# Substitutions in a minibinder against a Butyrivibrio protein

The target is the replication initiator A N-terminal domain-containing protein from unclassified Butyrivibrio.

Target sequence: MKLDYHYGRQAFQYAMVEIPLLMFIDEAFEPLSIEAKVVYGLLLQRIKMANRNGWRDEEGRLYVIYPLDQMSKDIGLSTRTISLSLKQLEAIGIIDIVIRGQGRPNIYYVKNFIYKDEESDSRGAKIASLE

Starting binder sequence: SLSRREVIREVLPLLRELEREYRAEARRAEAEGDEDALRALRDSEVPIYLDLGDDPKAIIEPFLDGRRVIIVLEAAAAQ

Computed backbone of the complex, before any changes:
Amino acid sequence: MKLDYHYGRQAFQYAMVEIPLLMFIDEAFEPLSIEAKVVYGLLLQRIKMANRNGWRDEEGRLYVIYPLDQMSKDIGLSTRTISLSLKQLEAIGIIDIVIRGQGRPNIYYVKNFIYKDEESDSRGAKIASLE
Amino acid sequence: SLSRREVIREVLPLLRELEREYRAEARRAEAEGDEDALRALRDSEVPIYLDLGDDPKAIIEPFLDGRRVIIVLEAAAAQ
């Protein structure tokens, strides 16, 4: 099977989740299940919308509000799988999760990829910035 | 048409195979000092898209040449 770029008219007919290719090759992402990488792509899609609309906290950080049930409907994974995936993402530090309680949806901060060879250390300097 | 659950069930094994191949190439390139291969892997701005729409049109090229993997989640509203 061969992949190609979207062609103009067809690209506007589809919603897409983008998963950075670096998540598949860099050692920093080895702890993540494939499901977690898919969930991250789903969060990126929402954060791109937040960026266009200027949804930022008081410190200027972009965030999204995304109910687990809605994520499950959007991507087809169970809420249990999504919850485990989110914990994996938080554990490597690529997202922050703010639990609000009282049944309110969680708030997610999605951090930039940083790809800088000169900052090599135990955290992996191969993480690229997503833009 | 396939449900979101059915599509993701078909796509996940393909993504796992792709990851295995990319990781193997990265480890080979590191072990052999193949700087051109490492640069090609690192220079990827190509995202991997998931197509979870009504059609089974998930298109995955499981190879390590920097080509874009495009998997579309669902059809956008057409005008």

All structures and binding effects described here are inferred by computation rather than observed in experiments.

1. Which is predicted to bind more strongly, L12H/L52A or the starting design? The starting design, by a wide margin. Binder L12 in helix 1 rests against target E35, while binder L52, in a loop, grazes target D74 and I75. The variant has no reliable bound position. Losing nonpolar surface may be the cause, but the two substitutions cannot be judged separately.

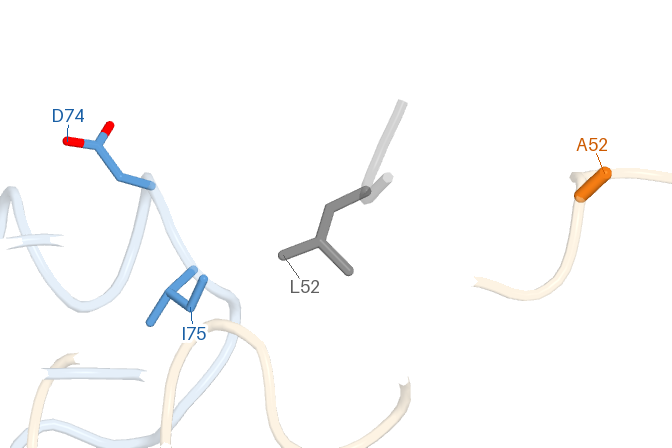
L52A overlaid on the earlier pose near target D74 and I75, with the old side chain gray, the new one orange and target residues blue. These views use one predicted model apiece and draw its polar contacts as dashes; the text follows the consensus of the predictions, so the two can differ.

2. Does L15F impair predicted binding? Yes, severely. Binder L15 in helix 1 sits against the hydrophobic target residues F24 and I34, and with phenylalanine there the binder cannot be placed with confidence. Both side chains are nonpolar, so the likely problem is fitting a larger, rigid ring into this spot.

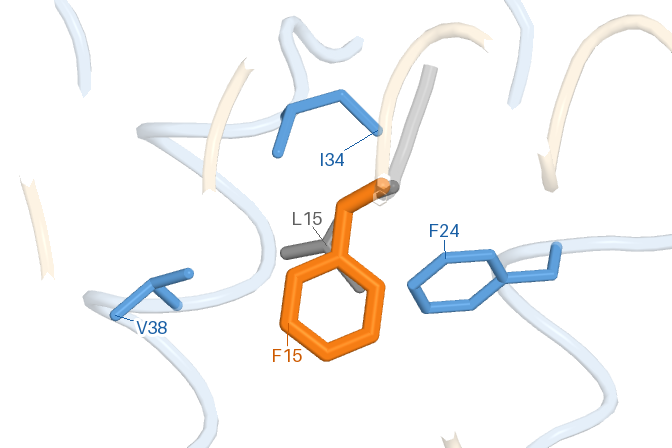
L15F beside target F24, I34 and V38.

3. Is L41F/E61A bad news for binding? Yes, predicted binding suffers. Binder L41 in helix 2 only brushes target I25, and binder E61 in strand 2 has no lasting contact with the target. The variant's placement is uncertain, and such sparse contacts do not explain the loss.

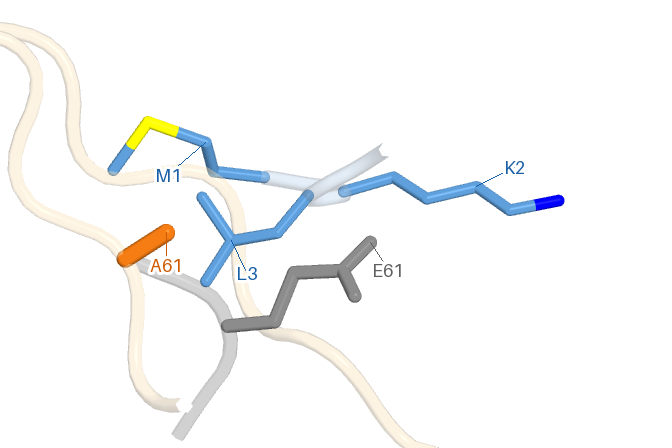
E61A overlaid on the earlier pose, with target M1, K2 and L3.

4. Is R23E/E61D expected to bind worse than the best design so far? Yes, far worse. Binder R23 in helix 1 forms a salt bridge with target E30, though it also lies near the positive target K37. Glutamate would put a negative charge by that target carboxylate, which may be why no dependable pose emerges. E61D shortens a side chain with no steady target partner, but its share is unknown.

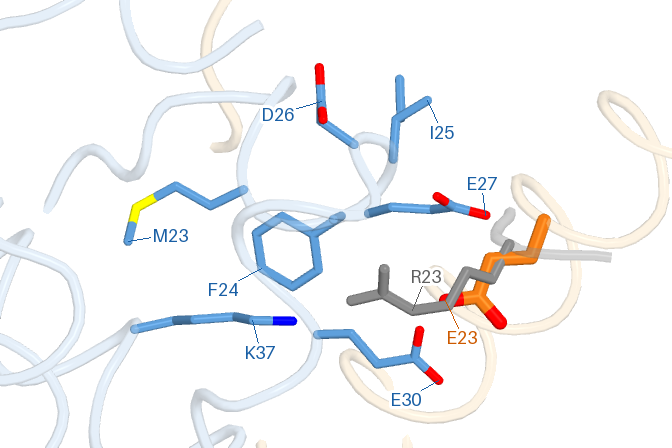
R23E among target residues including F24, E27, E30 and K37.

5. After L50V, is the binder predicted to attach better? No, about as before, so the starting design stays. Binder L50, in a loop, makes a backbone hydrogen bond with target V17, whereas valine holds no steady contact. The binder shifts: its R23 gains a hydrogen bond to the backbone of target I25, its I70 meets target M16, and its R68 nears the like-charged target K48. These gains and costs may cancel.

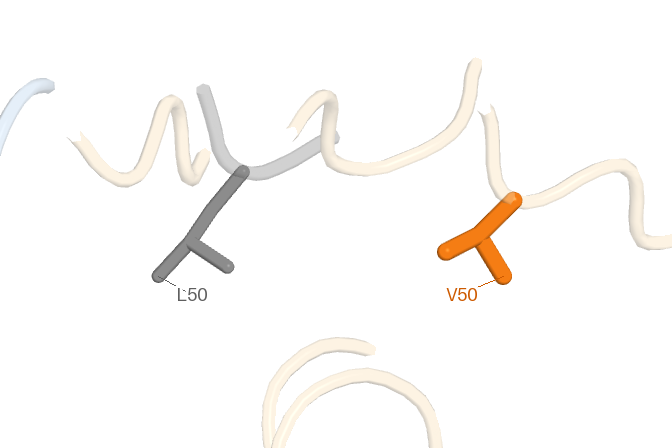
L50V with the old binder overlaid on the new pose and no target residue close enough to draw.

6. In brief, what does E19Q/A78V do to binding? It enhances predicted binding, and both substitutions are carried forward. In helix 1, binder E19 touches target F24 and forms a salt bridge with target K37. Glutamine keeps the first contact, replaces the bridge with a hydrogen bond and also reaches target I34. Binder V78, in a loop, meets target Y7 where alanine has no steady partner, and the shifted pose pairs binder E61 with target R9. A neutral amide may suit the edge of a hydrophobic patch, but either substitution could supply the gain.

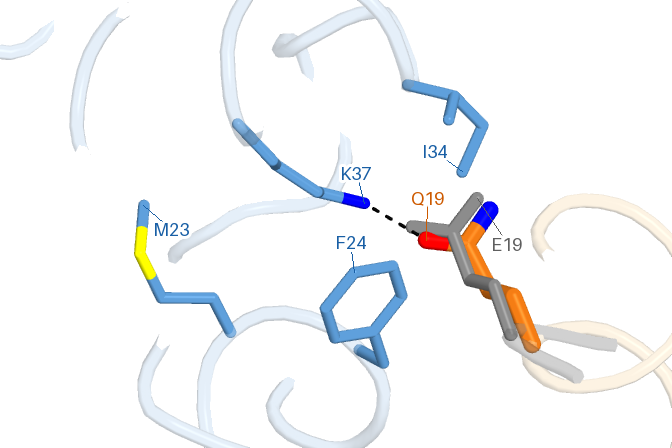
E19Q beside target M23, F24, I34 and K37.

7. How does L15I rank against the best design so far? Its predicted binding is much weaker. Binder L15 still lies against target F24 and I34, while the isoleucine variant finds no trustworthy pose. Isoleucine matches leucine in size but branches closer to the backbone and favors helices less. Together with step 2, this suggests that the position is sensitive to side-chain shape.

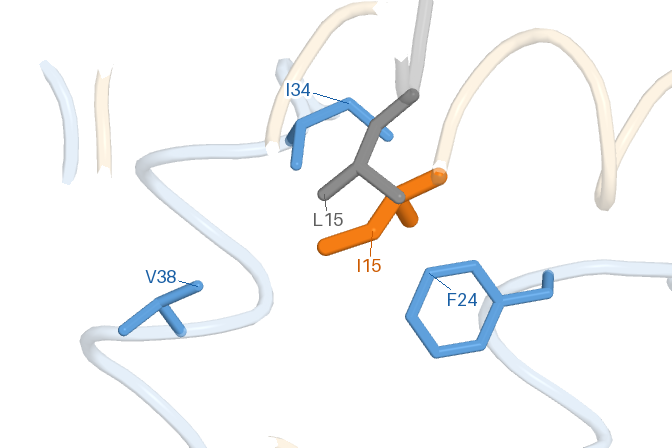
L15I beside target F24, I34 and V38.

8. Does R16Y/R23V weaken modelled binding? Yes, greatly. In helix 1, binder R16 leans on target I34 and forms a salt bridge with target E35, while binder R23 pairs with target E30. Neither tyrosine nor valine can make a salt bridge, and the variant cannot be positioned reliably. Lost attraction to these acidic residues is a plausible cause, though neither substitution is isolated.

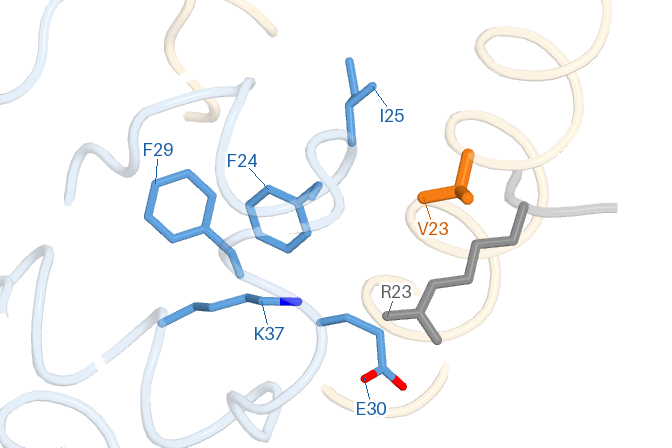
R23V near target F24, I25, F29, E30 and K37.

9. Frankly, does L18Y/E74K spell trouble for binding? Yes, predicted binding falls sharply. Binder L18 in helix 1 skims target L21, and binder E74, in a loop, makes a backbone hydrogen bond with target A15. The variant has no convincing pose. Tyrosine may crowd the interface, and lysine could in principle keep a backbone bond, but the contacts leave the cause open.

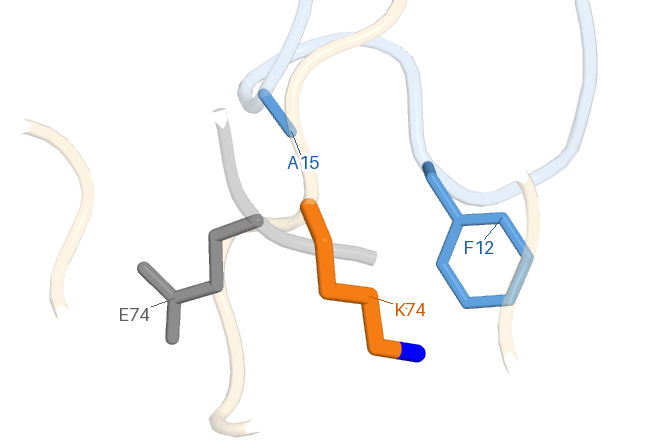
E74K near target F12 and A15.

10. Is Y22M/R68P a poorer binder than the best design so far? Yes, it is predicted to be much poorer. Binder Y22 in helix 1 covers target L21 and I25, and binder R68, in a loop, lies against target E18 and forms a salt bridge with it. No secure pose remains after the change. Proline removes a charge and constrains the backbone, while methionine gives up an aromatic ring, so either could contribute.

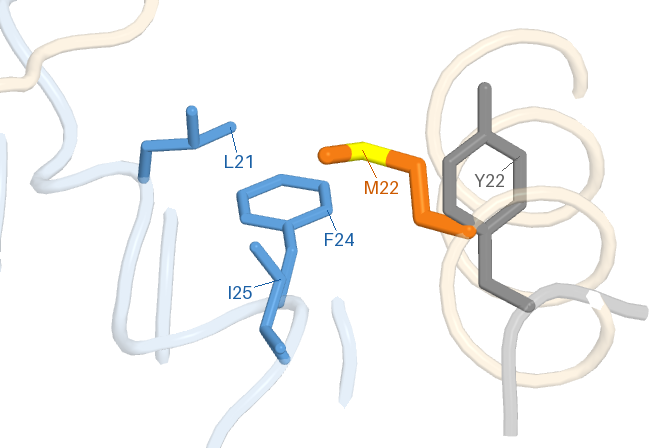
Y22M beside target L21, F24 and I25.

11. With R23A/D65M, is the binder expected to attach better? No, far less well. Alanine cannot keep the salt bridge from binder R23 to target E30, binder D65 in a loop has no regular contact to lose, and the variant's placement is unresolved. Steps 4 and 8 also replace R23 and fare badly, which points toward the arginine, although a second substitution accompanies it each time.

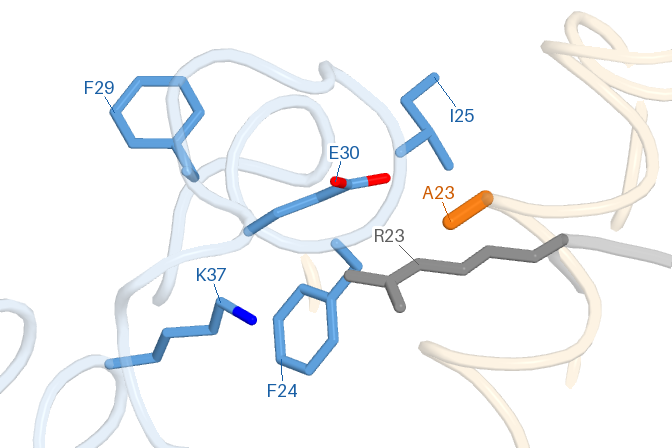
R23A near target F24, I25, F29, E30 and K37.

12. What is the binding consequence of L41A? Predicted binding is reduced. Binder L41 in helix 2 now makes only glancing contact with target L21, and alanine loses even that. As the pose moves, binder R4 gains a salt bridge with target D74 and binder R42 meets target I25, but binder E61 loses its bridge to target R9. Leucine may help position the binder more than its light contact suggests.

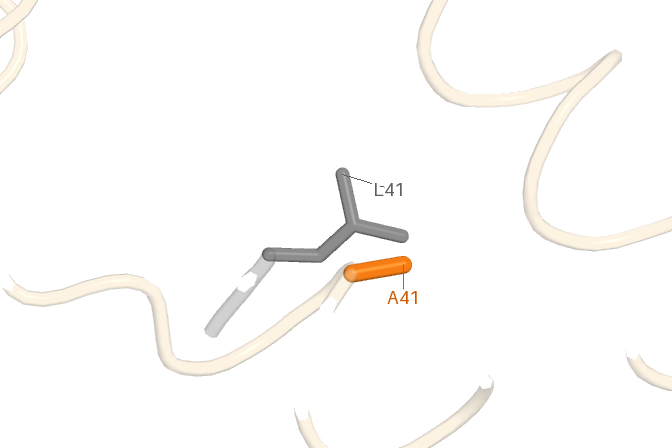
L41A, with no target residue close enough to draw.

13. Which is predicted to bind more strongly, P47R/Y49P or the best design so far? The variant, so both substitutions are kept. Beforehand, neither of these strand 1 residues holds a steady target contact. Binder R47 now lies along target M16 and E18 and forms a salt bridge with the latter, despite the nearby positive target R9. Binder P49 lightly touches target A15 and M16. In the shifted pose, binder S44 and V46 gain backbone hydrogen bonds with target L21 and I19, respectively, while binder E45 approaches the like-charged target E18 and binder E61 parts from target R9. Strand pairing and the new salt bridge plausibly outweigh those costs, with the credit belonging to the pair.

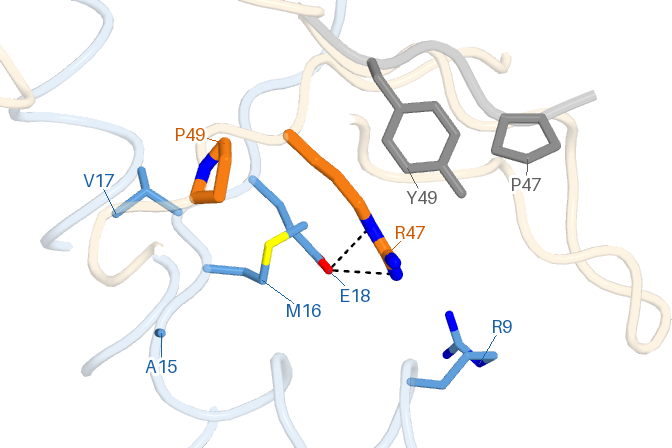
P47R/Y49P with the old binder overlaid on the new pose, near target R9, A15, M16, V17 and E18.

14. Does G53Q impair binding? No, predicted binding is about the same, and the substitution is not kept. Neither glycine nor glutamine at this binder loop position engages the target consistently. The pose adjusts so that binder E45 meets target I19 and binder I48 meets target V38, without evident benefit.

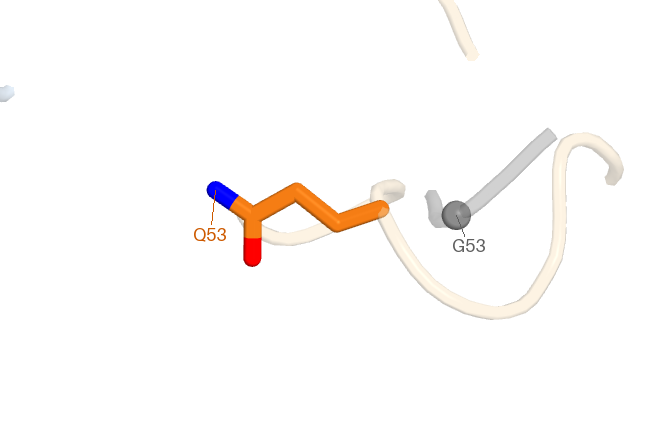
G53Q with the old binder overlaid on the new pose and no target residue close enough to draw.

15. Is I8M bad news for binding? No, good news: predicted binding rises, and M8 is carried forward. Binder I8 in helix 1 rests on target G76 and L77. With a shift in pose, methionine keeps target L77 and exchanges G76 for V38 and I75. Its longer, flexible side chain probably reaches these hydrophobic residues more easily than branched isoleucine does.

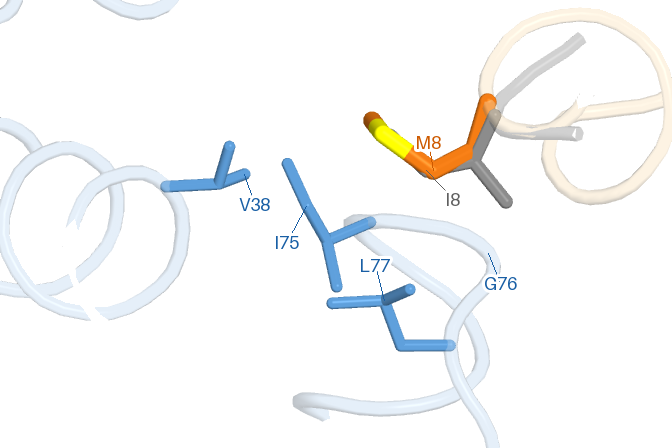
I8M among target V38, I75, G76 and L77.

16. Is Y22M/D51E predicted to bind worse than the best design so far? No, it is roughly equivalent, and it is not adopted. The pose shifts, and binder M22 keeps tyrosine's contact with target L21 while adding I25. In the binder's loop, D51 grazes target Y14 and A15, and glutamate grazes only the latter. The ring at binder position 22 seems dispensable here, making R68P the likelier cause in step 10, although the surrounding design differs.

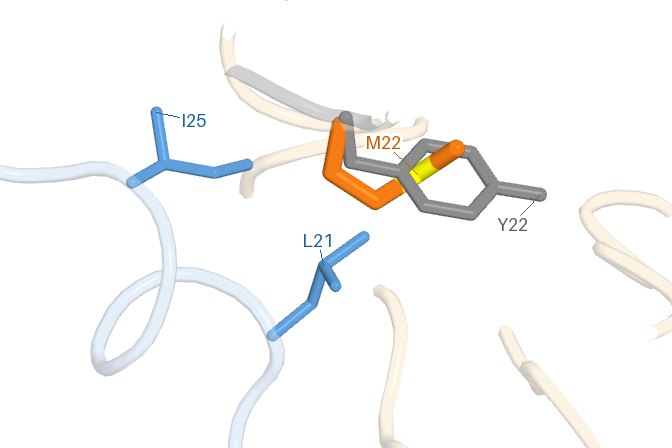
Y22M with the old binder overlaid on the new pose, beside target L21 and I25.

17. After Y22M/E45I, does the binder attach better? No, modelled binding is about as before, so neither substitution stays. Binder M22 touches target L21 just as tyrosine does. In strand 1, binder I45 rests against target E18, ending the close approach of two negative charges. The lack of improvement suggests that this repulsion costs little.

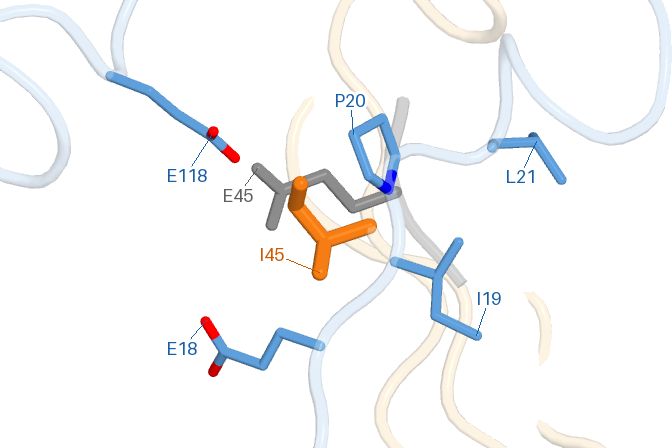
E45I near target E18, I19, P20, L21 and E118.

18. In short, how does L41Y/E45H affect binding? Predicted binding is essentially unaltered, and the best design so far stands. Binder L41 now touches target I25, and tyrosine adds target L21. Binder H45 replaces a repulsive charge with contacts to target E18, I19 and P20. Binder R68 gains a salt bridge with target E18, but binder V46 loses contact with target L21. Added contacts need not bring a gain, and a ring is tolerated at binder position 41 here, so bulk alone is a doubtful explanation for step 3.

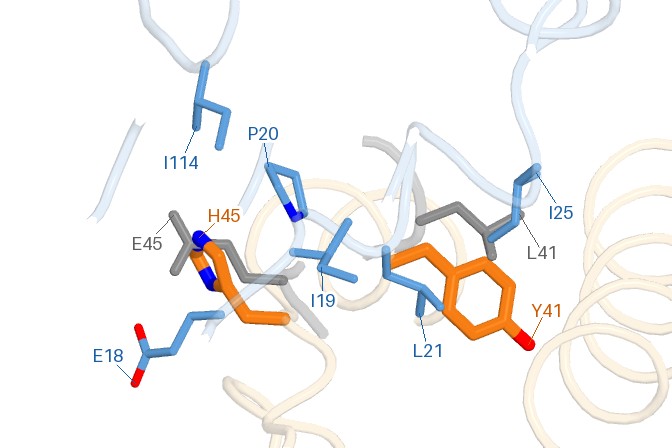
L41Y/E45H near target E18, I19, P20, L21, I25 and I114.

19. Between L15W/R42E and the best design so far, which is expected to bind more strongly? The best design so far, by a long way. Binder L15 fits against target F24 and I34, while binder R42 in helix 2 touches target L22 and Y115 near the positive target R123. The variant yields no credible pose. Glutamate might ease that repulsion but sacrifice packing. Steps 2 and 7 make tryptophan the stronger suspect, without clearing R42E.

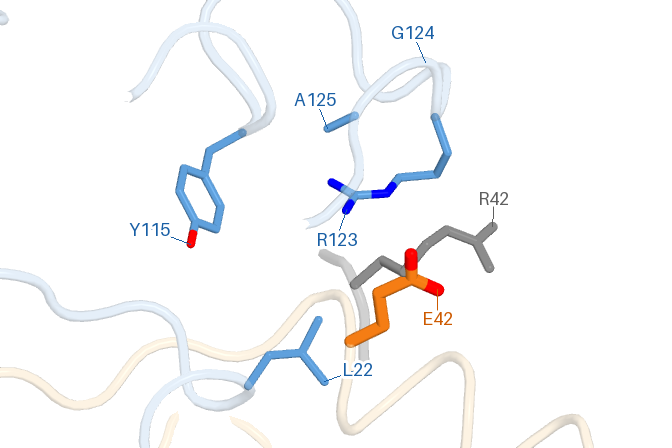
R42E near target L22, Y115, R123, G124 and A125.

The best design overall carries I8M/E19Q/P47R/Y49P/A78V. It is predicted to bind far better than the starting design, and its interface is modelled with confidence.

Final binder sequence: SLSRREVMREVLPLLRELQREYRAEARRAEAEGDEDALRALRDSEVRIPLDLGDDPKAIIEPFLDGRRVIIVLEAAAVQ

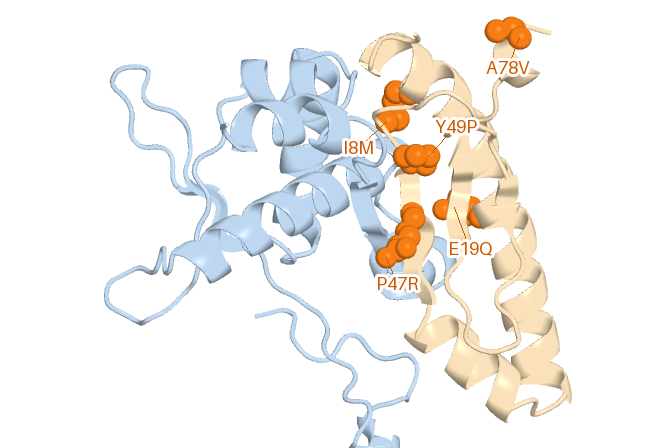
The whole final complex, with the target pale blue, the binder pale orange and side chains that differ from the start as orange spheres.

Against this target, the predictions favor a binder helix with well-fitted nonpolar side chains. Binder position 15 needs leucine against target F24 and I34, and position 8 does better with methionine than isoleucine, reaching target V38, I75 and L77. Binder position 22 appears to accept tyrosine or methionine over target L21.

Polar residues flank this packing in the favored design. Binder R16 pairs with target E35, binder Q19 hydrogen bonds to target K37, and binder R4 and R23 bond to the backbones of target D74 and F24, respectively. The benefit of Q19 is seen only together with V78.

The predictions also favor backbone pairing between binder residues 44, 46, 48 and 50 and target L21, I19, V17 and A15, in that order. Alongside it, binder R47 offers a positive charge to target E18, and binder P49, introduced with it, rests on target M16.

The clearest things to avoid are changing the shape of binder L15 and trimming L41 to alanine. Replacing binder L12, R16 or R23, or putting proline at 68, also accompanies large predicted losses, as does L18Y/E74K, though that evidence comes only from paired substitutions. The changes tried at binder positions 45, 50, 51 and 53 bring no clear predicted gain.